# Side-chain swaps in a minibinder against a clostridial HTH IS21-type protein

A tyrosine on a target helix, with proline, methionine and a second tyrosine nearby, marked the site on the HTH IS21-type domain-containing protein from Clostridia. Another part of the site was rich in arginine and lysine.

Target sequence: MLGMEMHTTIKTLFTKGYNKSSIARMLNIDRKTVRKVLKVLNDKDFIERKERISILDPYKEYIAIQVSKGLSAQRIYQDLKSEMEYSGSYDTVKNMQQKLEEIPLKPLWF

Starting 77-residue minibinder: NAINMQTPILTIAFDQATGVYASVRQARRELAAAGGKDRKEAEENLEEVEEEFEQAFESFMVHFERLMRLLEEAANQ

Computed backbone of the complex, before any changes:
């Protein structure tokens, strides 16, 4: 059984728009485990993430990777804004950084 | 430069798509082995992961096309 911190992390990532495969990939756990944890969510949590833009999924993972390397939201935003067709705002990048910092991002191994 | 930044984004998109495809294969094996009570759940799981793959593949194609545009623009300068 996964610990409570991992369950909270899975739920938080899901409500923020990461799909089950992305969560499994980011946390290095089986998608089946992610699916099982999320089946206990109520319909309210499920409804809150029903619109996603799939072309942004690589940016979301890119941001998470850069946050894990210690880059600031300002640096990440500047790189995305200056070099990409990134349509998001600085606040979007900052919000993603803060949410990742609220989650125990250090699973037992890397 | 844009090409240097597009490359890691495309790599992530590729890794996302290939990872989801591995999950599709696993879901298909689980459905093939499922009997009785487990079959409906396995069918729902397969449908979910197939949709995730379609989305990941479309994302990969968008970012791949952007890289190709950037390379073409560089060749015309």

Binder M5, I9 and I12, on helix 1, gathered around that tyrosine, target Y62. On helix 2, binder E41, E48 and E52 formed salt bridges with the basic region. All structures and outcomes here were predicted by computation, and none was measured. Each round modified the best design so far, called the parent.

## Round 1: D15K

D15K was predicted to be tolerated, leaving binding about the same. On helix 1, D15 had made a backbone hydrogen bond to target R25, whereas lysine only grazed R25 and F110. Contacts gained elsewhere, including a salt bridge from binder E44 to target K39, brought no net benefit, and the swap was not kept.

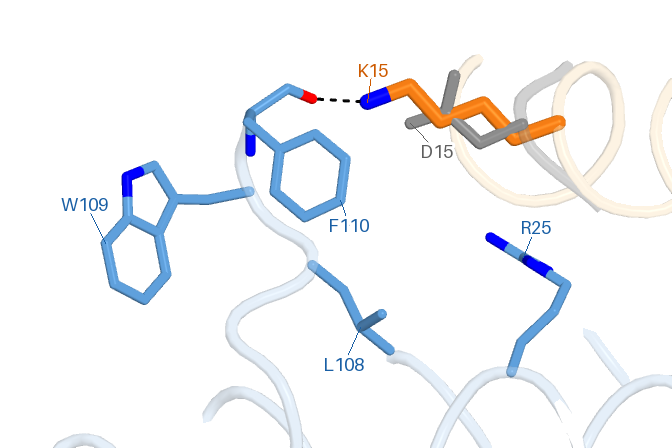
D15K near target R25 and F110, with the old side chain gray, the new one orange and target residues blue. Dashes in these pictures mark polar contacts in a single prediction; the description keeps to bonds found in a majority of the models.

## Round 2: I12T

Predicted binding was weaker with I12T. The helix 1 isoleucine had rested against target P58, E61, Y62 and I65. The variant could not be placed reliably, but a smaller, polar threonine probably covered this largely nonpolar patch less well. I12 stayed.

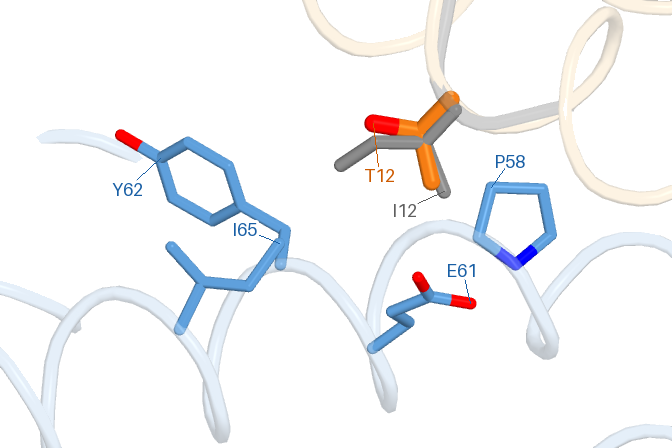
I12T overlaid on the parent's pose, with target P58, E61, Y62 and I65.

## Round 3: K37E, E41D, E47K, E48D

Together, K37E, E41D, E47K and E48D on helix 2 were predicted to be advantageous. Binder E41 had paired with target R35 and K39; the shorter D41 paired with R31 and R35 and lay against R35. Position 48 exchanged salt bridges to target K20, R31 and R35 for pairing with R49. Positions 37 and 47 had no stable target contact before or after.

The binder shifted, bringing its Q16 and E52 against target L56 and losing contacts that included its E30 bridge to target K32. Shorter acids may have fitted the basic surface better, although no swap was isolated. This design became the parent.

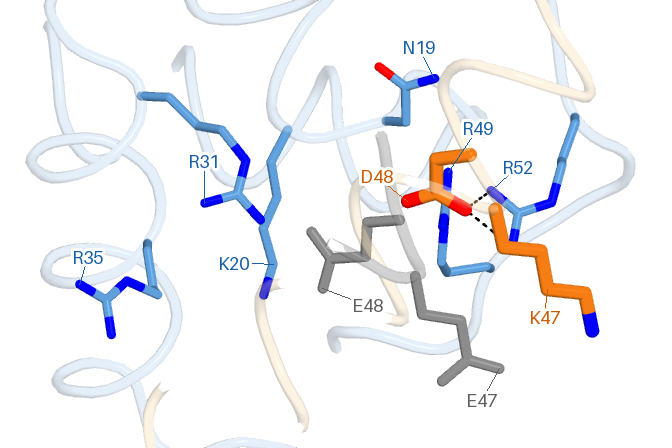
E48D and E47K, with target K20, R31, R35 and R49.

## Round 4: Q16I, N45H, D48N, R66A

The calculation strongly disfavored Q16I, N45H, D48N and R66A, and the set was dropped. In the parent, binder Q16 hydrogen-bonded to target E61, N45 to target S21, and R66 to the backbone of target E83, while D48 paired with target R49. No dependable pose emerged, but disrupting polar links on both helices plausibly caused the decline.

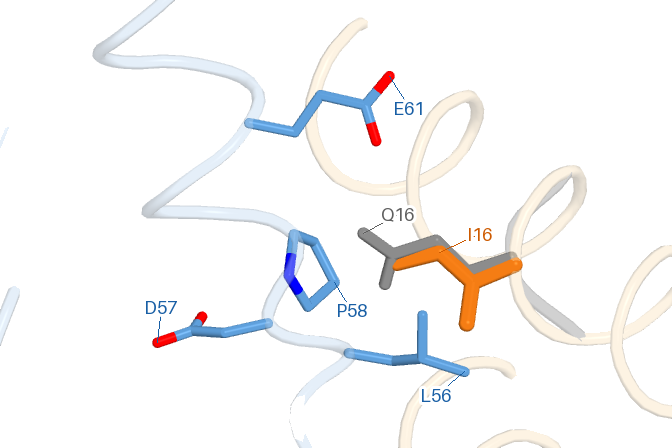
Q16I superimposed on the parent's pose, with target L56, D57, P58 and E61.

## Round 5: Q16I, S23T, E37R, E44I

With Q16I, S23T, E37R and E44I, the design was predicted to bind worse and was set aside. Binder S23 and E37 had lacked steady contacts, and E44 had only brushed target K20. Isoleucine cannot reproduce the Q16 hydrogen bond to target E61, which made it a suspect, though the accompanying swaps and an uncertain pose left the cause open.

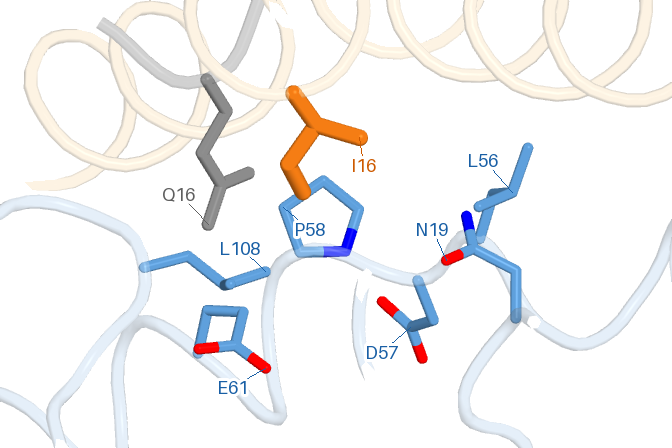
Q16I beside target L56, D57, P58 and E61.

## Round 6: A13I, Q16L, S23V, H63Y

Predicted binding was far weaker after A13I, Q16L, S23V and H63Y. Binder A13 had sat against target P58, and H63 against target Y59, while S23 had no regular partner. The variant's position was unresolved. Larger side chains may have crowded the patch, and leucine lacked the amide that Q16 offered target E61. The parent stood.

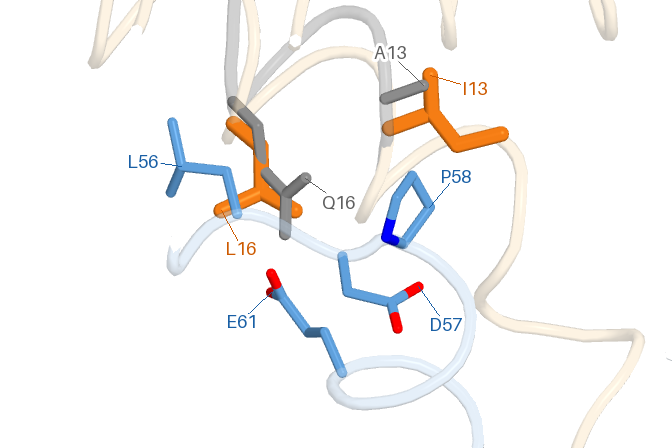
Q16L and A13I laid over the parent's pose, near target L56, P58 and E61.

## Round 7: D48A

D48A alone was predicted to be damaging. Alanine removed the carboxylate that had paired with target R49. Although the new contacts were uncertain, this suggested that the basic region rewarded an acid here, and D48 was retained.

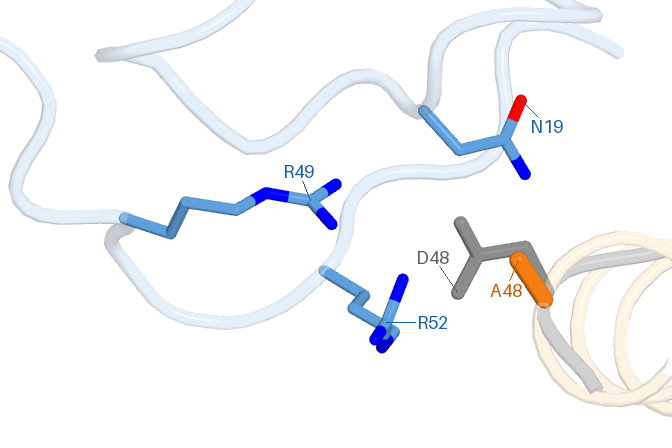
D48A overlaid on the parent's pose, with target N19, R49 and R52.

## Round 8: R66K

The conservative swap R66K weakened predicted binding and was discarded. Late in helix 2, arginine had hydrogen-bonded to the backbone of target E83 and leaned on M84. The lysine variant had no reliable placement, but its charge was unchanged, so arginine's reach or flat guanidinium group probably mattered.

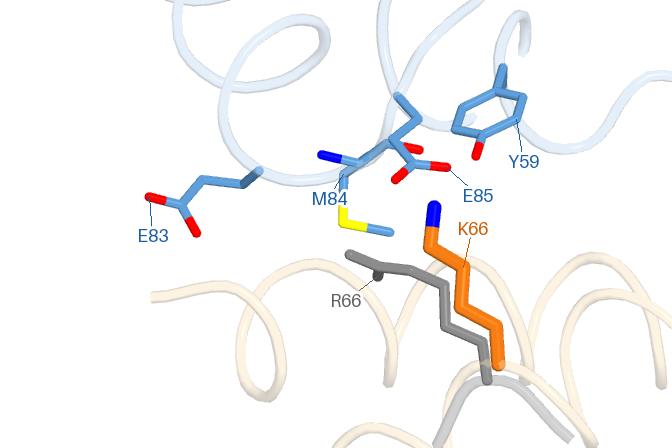
R66K with target Y59, E83, M84 and E85.

## Round 9: M5F

M5F was disfavored by the calculation. Binder M5 had nestled among target Y62, D79, L80, E83 and M84. A rigid ring may have fitted this pocket less well than flexible methionine, though no trustworthy pose confirmed that. M5 remained.

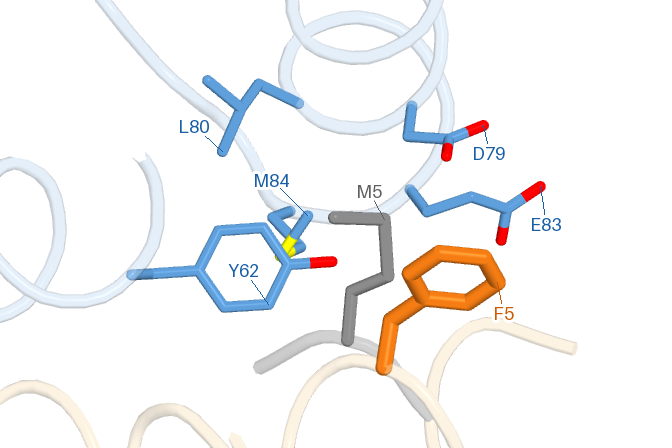
M5F among target Y62, D79, L80, E83 and M84.

## Round 10: Q6F

The Q6F variant was predicted to bind worse and was not adopted. Early in helix 1, glutamine had lain against target M84. Phenylalanine often suits a methionine neighbor, so the old contact did not explain the loss, and the new ones could not be established.

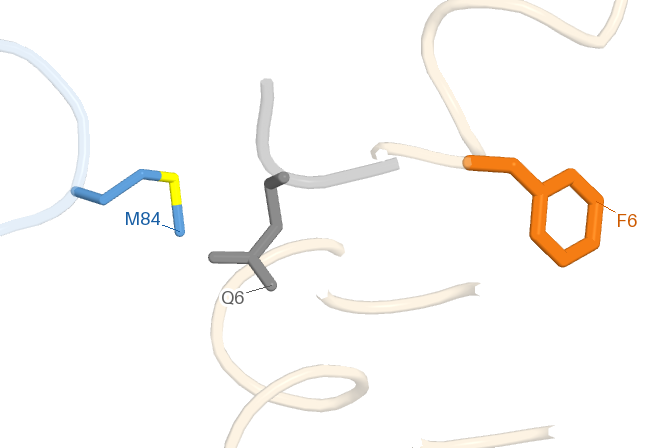
Q6F superimposed on the parent's pose, beside target M84.

## Round 11: N45E, D48Q, R66W

Combining N45E, D48Q and R66W made predicted binding much weaker. The swaps altered the hydrogen-bond partner of target S21, neutralized the acid facing R49, and replaced the arginine beside E83 and M84. The geometry was uncertain, but the result agreed with the single swaps at binder positions 48 and 66. None was kept.

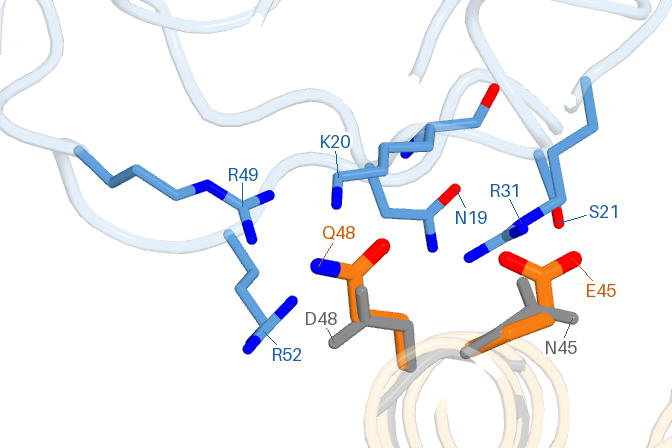
D48Q and N45E laid over the parent's pose, with target N19, S21, R31 and R49.

## Round 12: Q6R, D41P, N45H, D48N

Q6R, D41P, N45H and D48N were predicted to be severely damaging as a set, leaving the parent in place. They removed the acids paired with target R31, R35 and R49 and changed the residues touching target M84 and S21. Proline may also have distorted helix 2. No credible pose was obtained, and the effects could not be separated.

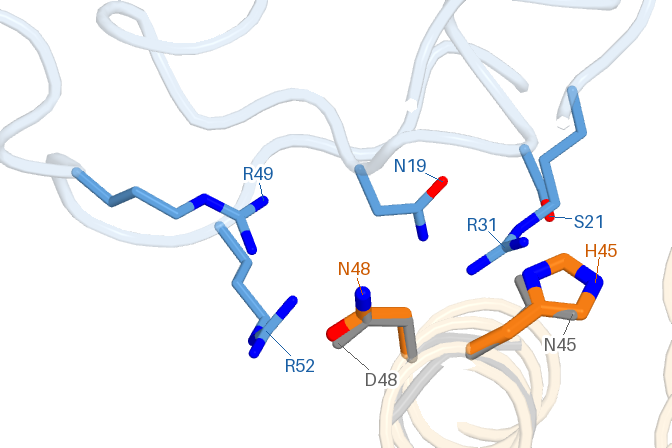
D48N and N45H overlaid on the parent's pose, with target N19, S21, R31 and R49.

## Round 13: E37V, D41S, V49A

The design carrying E37V, D41S and V49A was predicted to bind far worse and was dropped. Of these helix 2 residues, only D41 had steadily engaged the target, at R31 and R35. Losing its charge was the likeliest cause, although that swap was not tested alone and the variant's placement was doubtful.

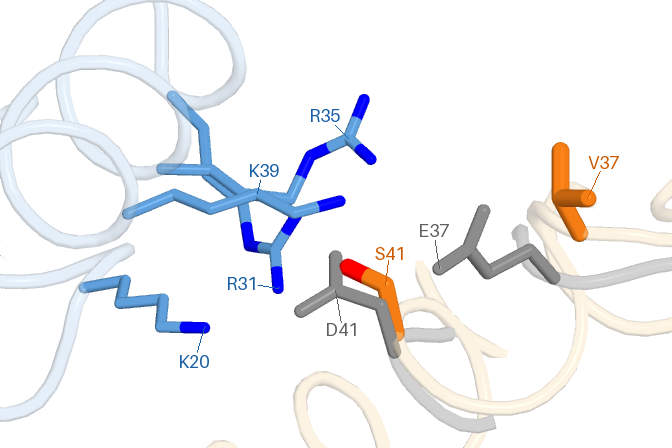
D41S and E37V superimposed on the parent's pose, with target K20, R31, R35 and K39.

## Round 14: M5E, I9T, I12M

The calculation heavily disfavored M5E, I9T and I12M, and none was carried forward. All the original residues had touched target Y62, with binder I9 also meeting target Y59 and M84. The new arrangement was undetermined, but target D79 and E83 could have repelled glutamate, and threonine offered less nonpolar surface.

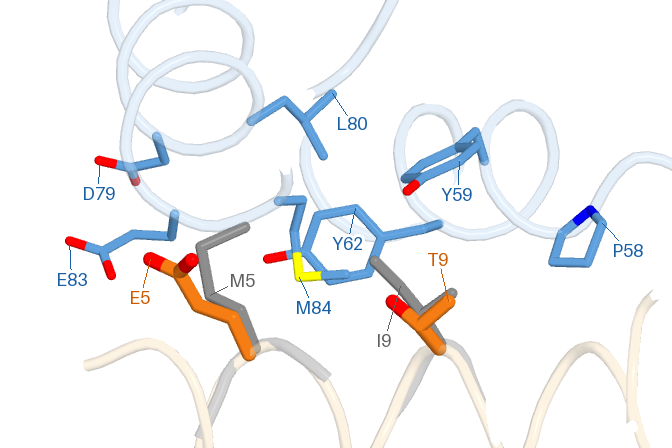
M5E and I9T laid over the parent's pose, with target Y59, Y62, D79, E83 and M84.

## Round 15: D15K, S23Y, Q26E

Predicted binding was stronger with D15K, S23Y and Q26E. None of these helix 1 positions had held a steady target contact. Now Y23 lay against target R25, K15 skimmed target E61, and E26 remained unengaged. Elsewhere, binder E30 and E44 gained salt bridges to target R31 and R35, respectively, and D48 hydrogen-bonded to the backbone of target K20, while E52 left target L56.

Aromatic rings pack well against arginine, and D15K had been neutral in an earlier parent, so Y23 was a plausible but unproven contributor. All three swaps entered the parent.

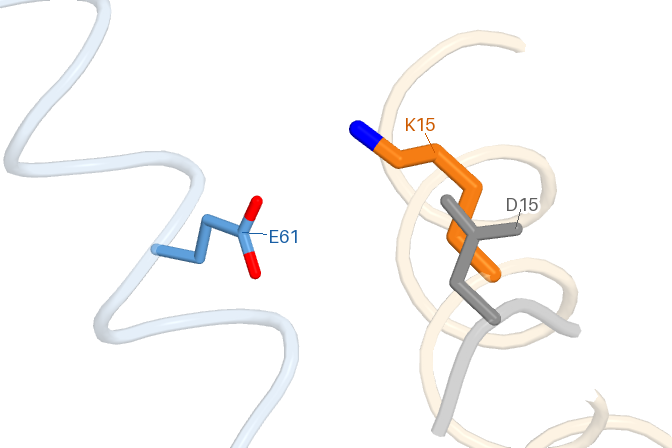
D15K beside target E61.

## Round 16: V20A

V20A was favored by the calculation and was kept. On helix 1, valine had pressed against target L56, which alanine scarcely reached. Binder Q16 gained a hydrogen bond to the backbone of target D57. Binder E52 gave up its salt bridge to target R25 and gained packing and a hydrogen bond with S54. The smaller side chain may have let these polar groups settle against the target loop.

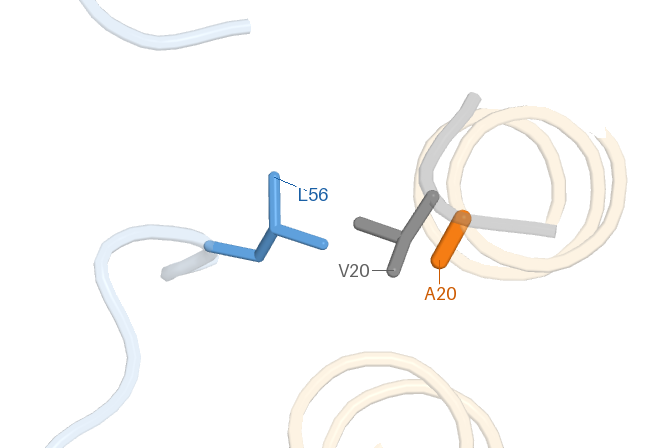
V20A beside target L56.

## The design with D15K, V20A, S23Y, Q26E, K37E, E41D, E47K and E48D

The best design combined rounds 3, 15 and 16. It was predicted to bind far better than the starting design, and its interface was modelled with confidence.

Final sequence: NAINMQTPILTIAFKQATGAYAYVREARRELAAAGGEDRKDAEENLKDVEEEFEQAFESFMVHFERLMRLLEEAANQ

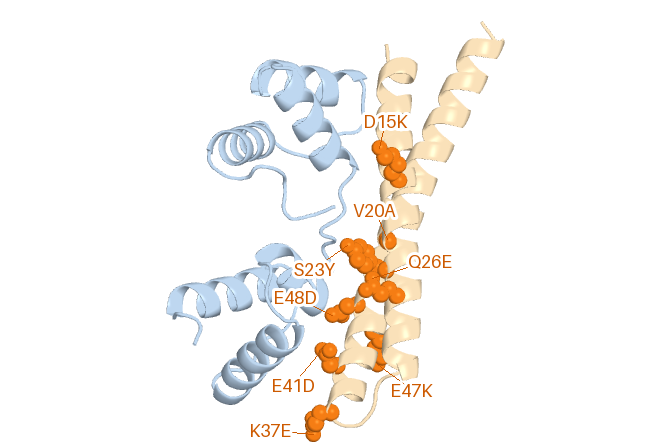
The final complex, with the target pale blue, the binder pale orange and side chains that differ from the start as orange spheres.

Around target Y59, Y62 and M84, the predictions favored flexible methionine at binder position 5 and nonpolar isoleucines at 9 and 12, supported by Q6 and arginine at 66. Along the basic region they favored short acids: binder D41 facing target R31 and R35, and D48, which ended up hydrogen-bonded to target N19, K20 and S21. Between these regions they favored a hydrogen-bonding glutamine at 16, a small residue at 20 and possibly an aromatic at 23. The evidence for positions 9, 16, 23 and 41 came only from combined swaps.

The predictions disfavored phenylalanine at binder position 5 or 6, threonine at 12 and even lysine at 66. They also went against every variant that made position 16 hydrophobic or removed the charge at 41 or 48.